# Side-chain swaps in a minibinder against ribosomal protein uS19

The target was uS19, a protein of the small ribosomal subunit, from Pyrobaculum calidifontis. Its binding site combined a proline-rich stretch near the N-terminus with the face of neighboring strands.

Target sequence: MSSKEAEAQKGKQGWITPTVIPPEEWGSFRYRGKTLEELLNMPMDEFIKLLPARQRRSLKRGLKPEHRKLLEKIRKAKRLMAQGKKVTIKTHCRDMIILPEMVGLTIHVYNGITYIPVFISPWHIGHYLGEFALTTRIVQHGEPGLKATRSSLHIAAK

Starting binder, 69 residues: SKLEKKLIIWLRYLGTLIKLAIIFRDKYYEAKRRGDKEGAREARRIVRELRREIVKAIETIEEIIRKLQ

Structure prediction before any mutation:
């Protein structure tokens, strides 16, 4: 799908809503022939080869310092949650590429105004984290906030 | 266990739905205050859809709990 088609689709709907994917039978999930368990167990270098070219090139350069800090924060949060502690993960890193180890977590992503909770499913892998934290209305020229176009909650099929 | 892991994941999903419903409920009141009738209508529709998903998630969680007994 071209970016113009994606933008035109968004521009016709008013509210941009977060994508929410129910945790259903994740066992049918495949990414380039790999199961979720296979993706979790493979080295990062092997996982990177499966990504689209843009994401692959970005990760081959190495994680930005802020993305590495986020990944460390996520790993620490998982350890604390395994100990029974309540941990909330918040970030501004909207351009973080979603990795297999993030699946099953809720990450609160800043959208310029507030933090939007994003529940990570296997189908989010390889996408950018901020793609799913969009709750701002699309602002049309001359008519801020009142466009009037509509949005719908996107409950994606598995 | 597999069922316990599934339960934890569904509980997180339910929590996320509830937080989103609160966010869009707040957007509904904000839109009403501004006189944005179309925005208010859309936010109400989103909240209604989220409420339906919350009910479905609760039913699924109850099924999982029954299987753990």
């Amino acid at each position: 799908m071209s970016s113009k088609e994606a933008e035109a689709q968004k521009g016709k709907q008013g509210w941009i809503t977060p994508t929410v994917i129910p945790p259903e039978e994740w066992g049918s999930f495949r990414y380039r022939g790999k199961t979720l368990e296979e993706l979790l167990n493979m080295p990062m270098d092997e996982f990177i080869k499966l990504l689209p070219a843009r994401q692959r090139r970005s990760l081959k350069r190495g994680l930005k310092p802020e993305h590495r800090k986020l990944l460390e924060k996520i790993r620490k949060a998982k350890r604390l949650m395994a100990q029974g502690k309540k941990v909330t993960i918040k970030t501004h890193c909207r351009d973080m590429i979603i990795l297999p180890e993030m699946v099953g977590l809720t990450i609160h992503v800043y959208n310029g105004i507030t933090y939007i909770p994003v529940f990570i499913s296997p189908w989010h892998i390889g996408h950018y984290l901020g793609e799913f934290a969009l709750t701002t209305r699309i602002v049309q020229h001359g008519e801020p906030g009142l466009k009037a176009t509509r949005s719908s909650l996107h409950i994606a099929a598995k | 266990s597999k069922l316990e892991k599934k339960l934890i994941i569904w509980l997180r999903y339910l929590g996320t739905l509830i937080k989103l419903a609160i966010i869009f409920r707040d957007k509904y009141y904000e839109a009403k205050r501004r006189g944005d009738k179309e925005g208010a209508r859309e936010a109400r529709r989103i909240v209604r859809e989220l409420r339906r998903e919350i009910v479905k998630a609760i039913e699924t969680i109850e099924e999982i709990i029954r299987k753990l007994q």

The binder's first helix made most of the initial contacts, lying against target P18, V20, P22, P23 and W26 and strand residues G104, T106, P117 and F119. All structures and outcomes here were computed, not measured. Each step applied its swaps to the best design so far, called the parent, and the modelled pose generally shifted as well.

## 1. K19E/K56R

Binder K19 only grazed target H108 and P117, and K56 had no steady partner. Predicted binding after K19E/K56R was better than that of the starting design, so the variant became the parent.

E19 hydrogen-bonded to target H108 and rested on P117, while binder R45 gained a bond to target T17. R56 made no lasting contact. A carboxylate suits a histidine neighbor, making E19 the likelier contributor, though neither swap was tested alone.

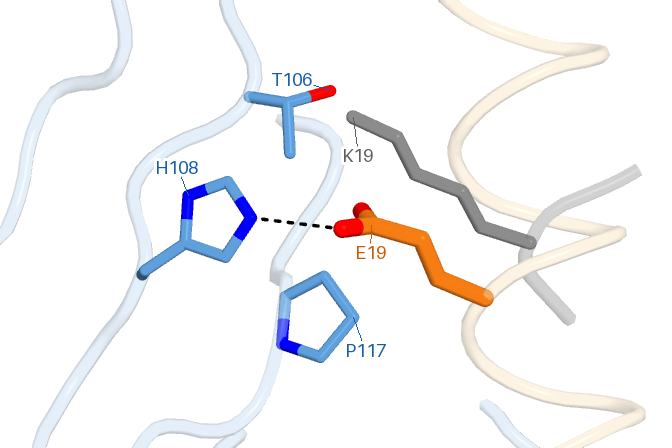
K19E near target T106, H108 and P117, with the old side chain gray, the new one orange and target residues blue. The close-ups each come from a single predicted structure, whose polar contacts are dashed; only those that persist from model to model count as bonds in the text.

## 2. F24Y/D26R/E53K

Binder F24 lay against target P18 and E53 against L153, while D26 was free. In predicted binding, variant versus parent was a tie, and the parent stayed.

Y24 added target L134, K53 bonded to the V20 backbone, and R26 reached L146. However, R26 also sat near the positive target R150, and binder R45 lost its bond, so gains and costs may have cancelled.

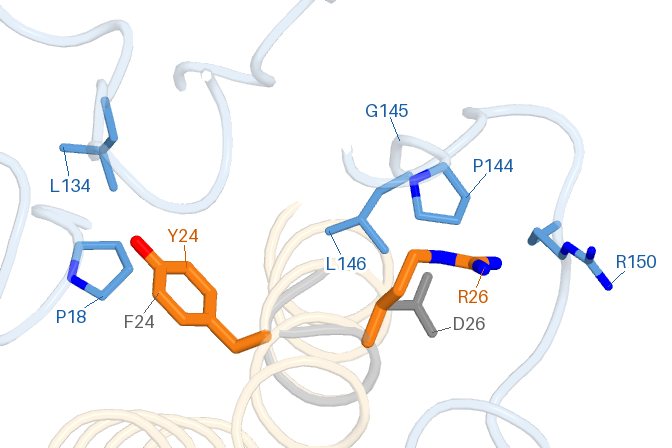
F24Y/D26R near target P18, L134, L146 and R150, with the old binder overlaid on the new pose.

## 3. F24Y/K27I

In the parent, F24 touched target P18 and K27 touched T135. Given F24Y/K27I, the variant was expected to roughly equal the parent in binding, and it was set aside.

Y24 hydrogen-bonded to the backbone of target I16 and T17, and I27 met W15 and T136. Contacts with target L105 and V20 were lost elsewhere, which suggests one set of interactions was traded for another.

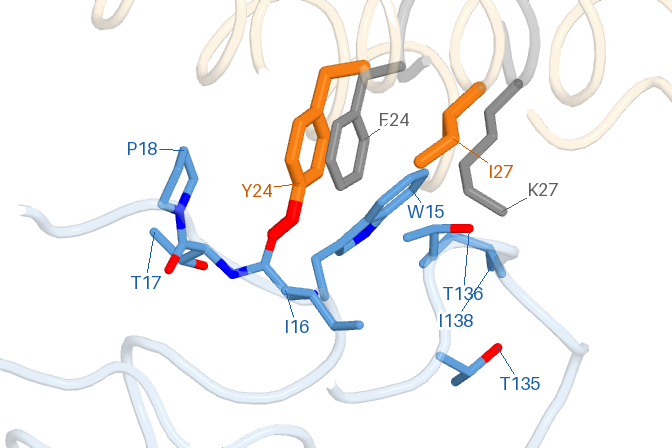
F24Y/K27I among target W15, I16, T17, P18, T135 and T136.

## 4. I9L/A31F/E53K

Binder I9 sat on target P23 and W26, E53 sat on L153, and A31 had no partner. Introducing these swaps raised the predicted affinity, and all three were carried forward.

L9 kept both contacts and added target G104 and F119, plausibly because leucine branches farther from the backbone and fitted this hydrophobic patch better. K53 bonded to the target V20 backbone, F31 stayed free, and binder R45 lost its bond. No variant isolated the leucine's share.

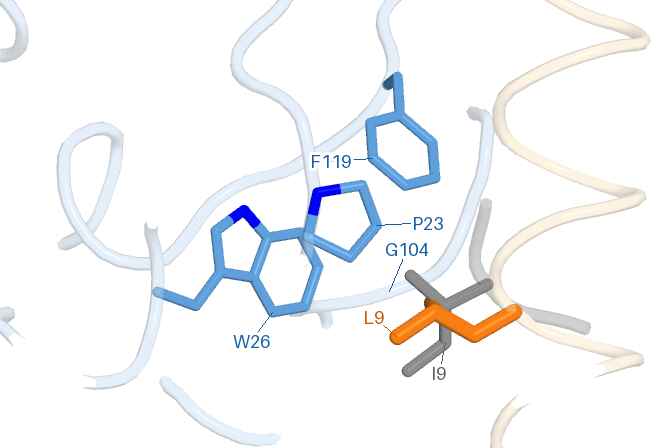
I9L beside target P23, W26, G104 and F119.

## 5. R12Y/F24M

Binder R12 hydrogen-bonded to the target G104 backbone and lay across L105 and F119, while F24 covered I16, P18 and L134. For modelled binding, the pair was detrimental and was dropped.

Y12 contacted target M81, L105 and the V87 backbone, giving up G104. M24 kept only I16. Either the lost strand bond or the reduced loop packing could have been responsible.

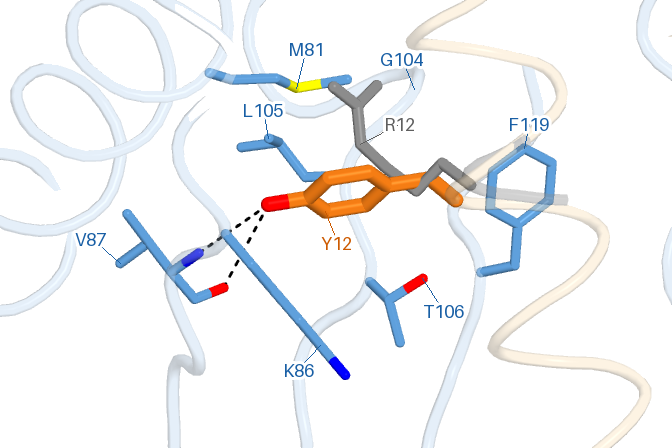
R12Y with target M81, V87, G104, L105 and F119.

## 6. R12Y/Y13A

Next to R12 and its bond to target G104, binder Y13 spanned target V20, P22, P23 and F119. Here R12Y/Y13A lowered predicted binding, so the parent stood.

Y12 bonded to the backbone of target K85 and K86, and A13 lost both prolines. Aromatic rings stack well on proline, so removing this one probably hurt, although the swap at 12 confounded the result.

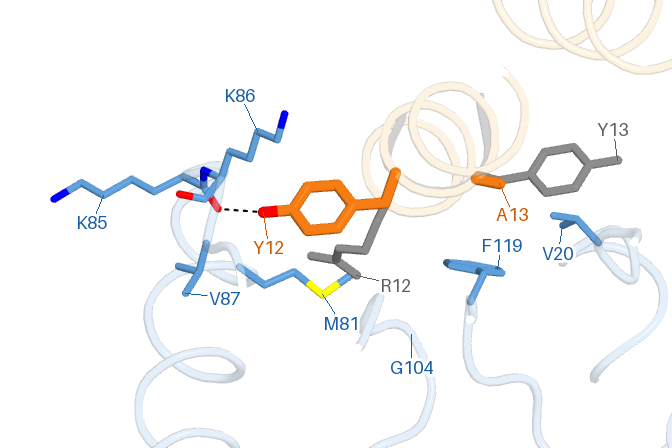
R12Y/Y13A with target V20, M81, K85, K86, G104 and F119.

## 7. L9N/I23L

Binder L9 contacted target P23, W26, G104 and F119, and I23 rested on P117. Computed binding after L9N/I23L was worse than the parent's, and neither swap was kept.

N9 held only target P23 and W26, while L23 left P117 and merely brushed T114 and I116. A polar amide was likely a poor match for the greasy patch, and the loss at P117 may have added to the cost.

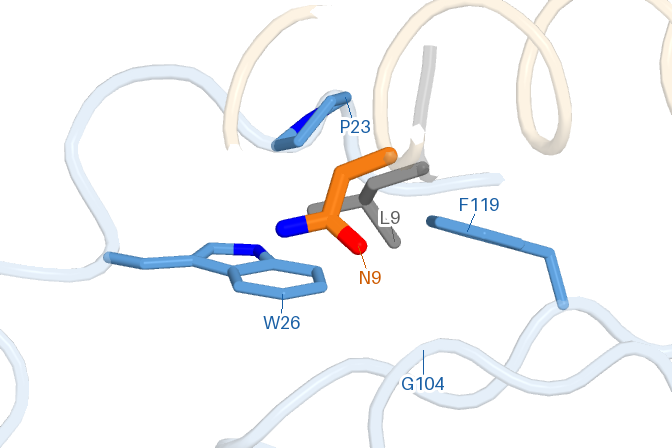
L9N beside target P23, W26, G104 and F119.

## 8. R12W/D26R/K53R

Binder R12 and K53 bonded to the target backbone at G104 and V20, respectively, and D26 had no steady contact. The predicted binding advantage went to the parent, which was retained.

W12 lay against target M81, K86 and V87, R53 moved to P22 and H154, and R26 stayed free. Binder T16 also lost target P117. The bulky indole may have drawn the helix away from the strands.

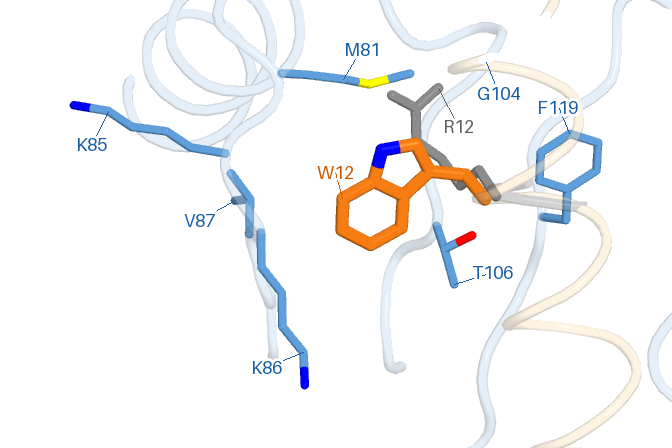
R12W with target M81, K86, V87, G104 and F119.

## 9. L9Q/Y13P

Binder L9 and Y13, one helical turn apart, shared target P23 and F119. Given L9Q/Y13P, the variant was expected to fall far short of the parent in binding, and it was discarded.

No reliable pose emerged, so new contacts could not be read. Proline tends to disrupt a helix and glutamine put a polar group at a hydrophobic position, so both were plausible causes.

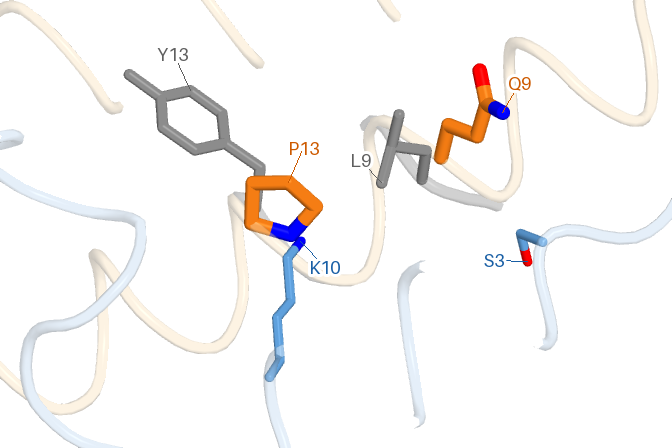
L9Q/Y13P with target S3 and K10, the old binder overlaid on the new pose.

## 10. L9Y/D36S

Binder L9 occupied the patch around target W26 and F119, while loop residue D36 skimmed T149. Introducing L9Y/D36S lowered the modelled affinity, leaving the parent in place.

Y9 kept target P23, W26 and G104 but lost F119, and S36 bonded to the V139 backbone. Binder K53 lost its bond to target V20. Tyrosine may have been too large to sit as leucine had.

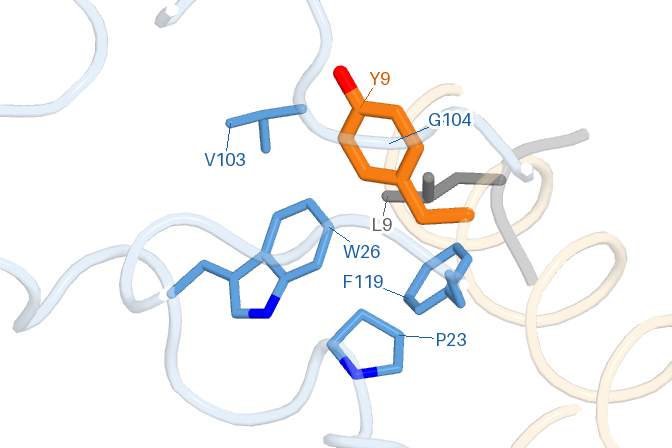
L9Y beside target P23, W26, V103, G104 and F119.

## 11. R12I/T60K

Binder R12 engaged target G104, L105 and F119, and T60 hardly reached E24. For predicted binding, R12I/T60K was about neutral and was not adopted.

I12 nestled against target M81 and F119, and K60 formed a salt bridge with E24. The G104 bond was evidently not indispensable: aliphatic packing, the new charge pair or both may have made up for it.

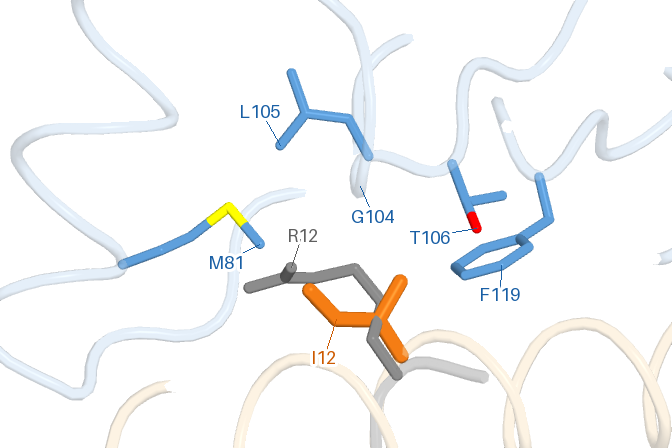
R12I with target M81, G104, L105 and F119.

## 12. I46T/R56D/T60K

On the binder's second helix, I46 touched target I16 and P18, R56 by now formed a salt bridge with E24, and T60 grazed that same glutamate. Here the swaps kept computed binding about steady, and the parent remained.

T46 hydrogen-bonded to target T17, D56 lost the salt bridge, and K60 scarcely met E24. New hydrogen bonds, including one from binder K27 to the target T135 backbone, perhaps offset the losses.

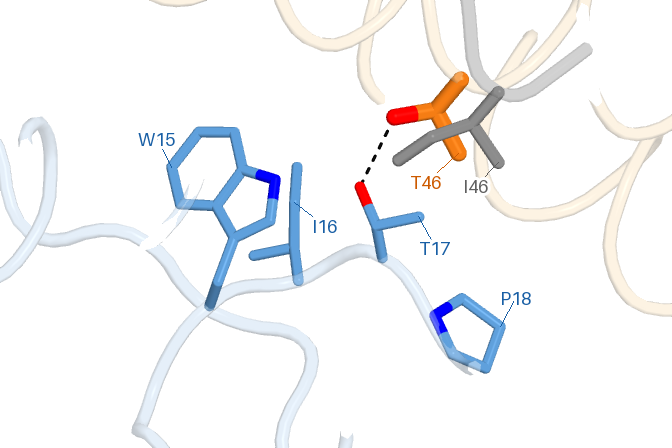
I46T near target W15, I16, T17 and P18.

## 13. R12Y/L50F

Binder R12 held the target G104 backbone, and L50 leaned on P18. After R12Y/L50F, predicted binding was weaker than the parent's, and the variant was dropped.

Y12 touched target M81, T106 and F119 and bonded to the V87 backbone, while F50 made only glancing contact with P18 and V20. Every aromatic tried at 12 had turned toward M81 in a poorer design, suggesting a mismatch, though always alongside other swaps.

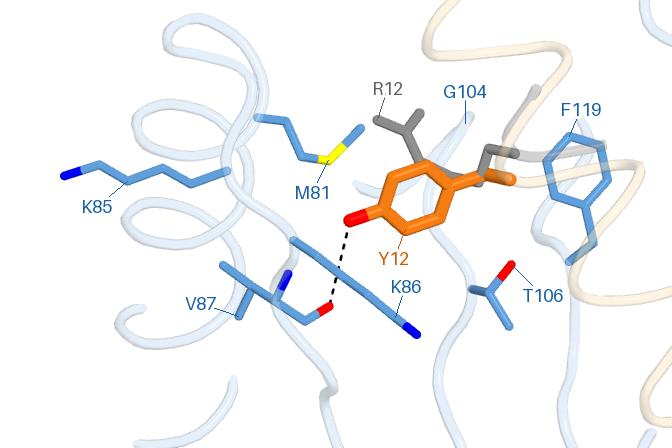
R12Y with target M81, V87, G104, T106 and F119.

## 14. Y13V/E38T/E42Y

Binder Y13 covered target V20, P22, P23 and F119. E38 was free, and E42 lightly brushed W15, I16 and T17. The comparison of predicted binding favored the parent by a wide margin, so it stayed.

The variant could not be placed with confidence. Valine is short and favors helices poorly, so losing Y13 was the likeliest cause, consistent with steps 6 and 9, though it was not isolated.

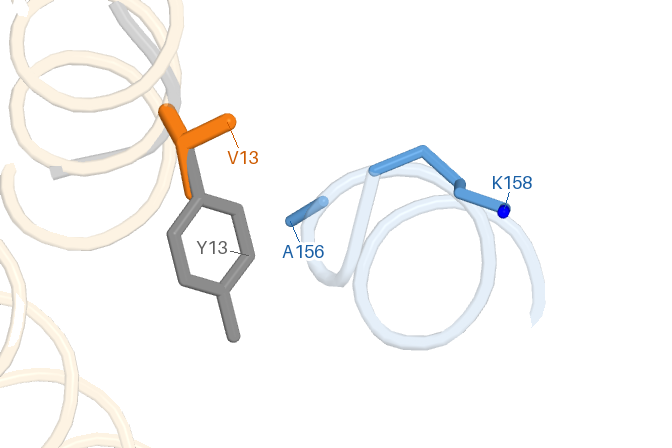
Y13V with target A156 and K158, the old binder overlaid on the new pose.

## 15. W10F/K53R

Binder W10 lay on target P23 and E24, and K53 bonded to the V20 backbone. With W10F/K53R, the variant was expected to bind about as well as the parent, and it was not kept.

F10 retained both contacts, and R53 preserved the V20 bond while adding one to the target L146 backbone. A smaller ring apparently sufficed at position 10.

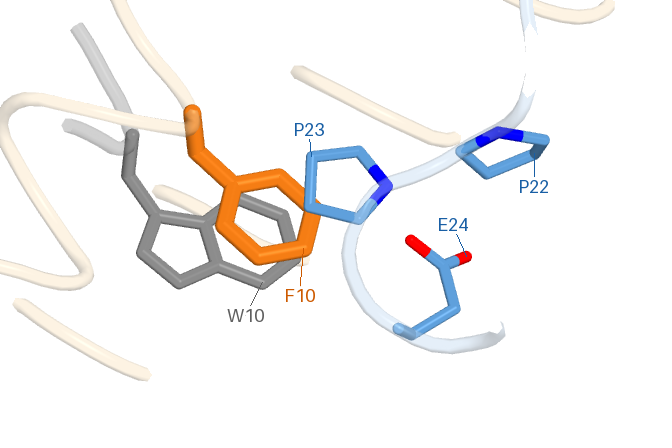
W10F beside target P22, P23 and E24.

## 16. R12S/E42M

Binder R12 stretched across target G104, L105 and F119, while E42 sat at the fringe of W15, I16 and T17. Introducing R12S/E42M reduced the predicted affinity, and the parent was retained.

S12 hydrogen-bonded to target T106, and M42 met Q13, I138 and Q140. Serine was probably too small to supply the packing that arginine or isoleucine offered, though M42 may also have mattered.

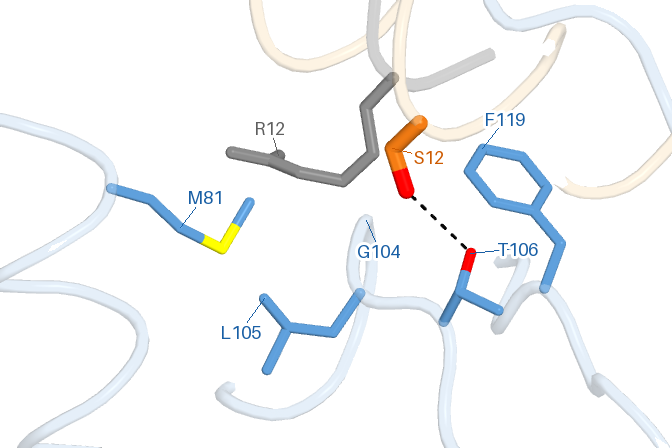
R12S with target G104, L105, T106 and F119.

## 17. T16V/L20H/F31L

Binder T16 hydrogen-bonded to target T106 and touched P117 and F119. L20 bridged target P18 and P117, and F31 had no steady partner. For modelled binding, these swaps were severely detrimental and were discarded.

There was no trustworthy pose to inspect. Valine removed the bonding hydroxyl, and histidine put a polar ring where leucine had fitted between prolines. Either could have upset the center of the interface.

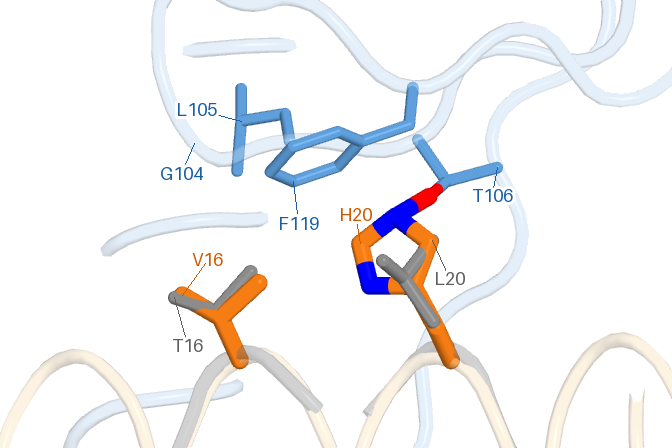
T16V/L20H with target G104, L105, T106 and F119, the old binder overlaid on the new pose.

## 18. W10Y/K53Y

Binder W10 rested on target P23 and E24, and K53 donated a hydrogen bond to the V20 backbone. Here W10Y/K53Y raised predicted binding, and both swaps were kept.

Y10 stayed on target P23 and bonded to both the backbone and side chain of E24. Y53 exchanged the V20 bond for packing against P22, and binder F31 reached target W15. The hydroxyl that F10 lacked may have helped, as may the new ring-on-proline contact.

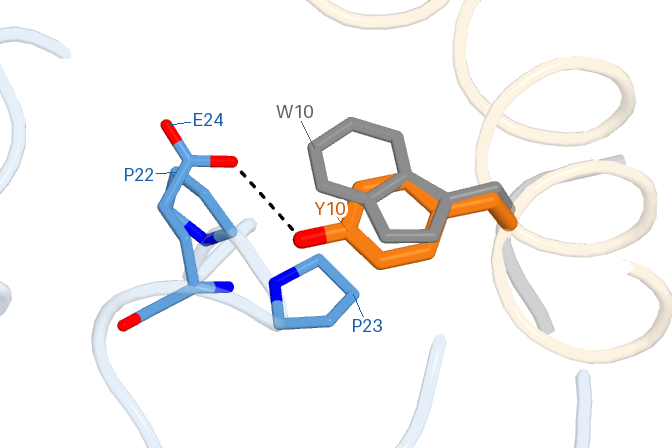
W10Y beside target P22, P23 and E24.

## What this target wants from a binder

The best design came from step 18 and carried I9L/W10Y/K19E/A31F/E53Y/K56R. It was predicted to bind far better than the start, with a confidently modelled interface.

Final sequence: SKLEKKLILYLRYLGTLIELAIIFRDKYYEFKRRGDKEGAREARRIVRELRRYIVRAIETIEEIIRKLQ

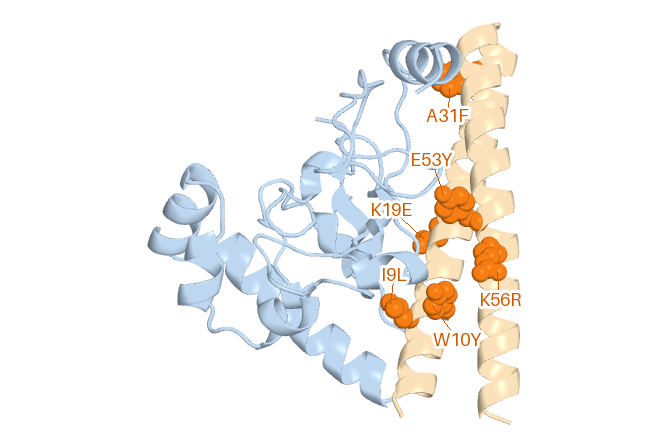
The whole final complex, with the target pale blue, the binder pale orange and side chains that differ from the start as orange spheres.

The predictions favored a largely hydrophobic stripe along the binder's first helix: leucine at 9 against target W26 and F119, tyrosine at 13 over P22 and P23, and aliphatic residues at 20 and 23 on P117. Polar partners bordered it, with binder Y10 bonding to target E24, R12 to G104, T16 to T106 and E19 to H108. Farther out, the best model placed binder Y53 on target P22 and F31 on W15, with salt bridges from binder R56 to target E24 and from D36 to R137. Some swaps at binder 24, 27, 46, 56 and 60 were tolerated.

The predictions disfavored designs that replaced Y13, put an amide or tyrosine at 9, put an aromatic or serine at 12, or included T16V/L20H. Because swaps always came in groups, these preferences remain inferences. New contacts at the rim generally did not make up for disturbing the central stripe.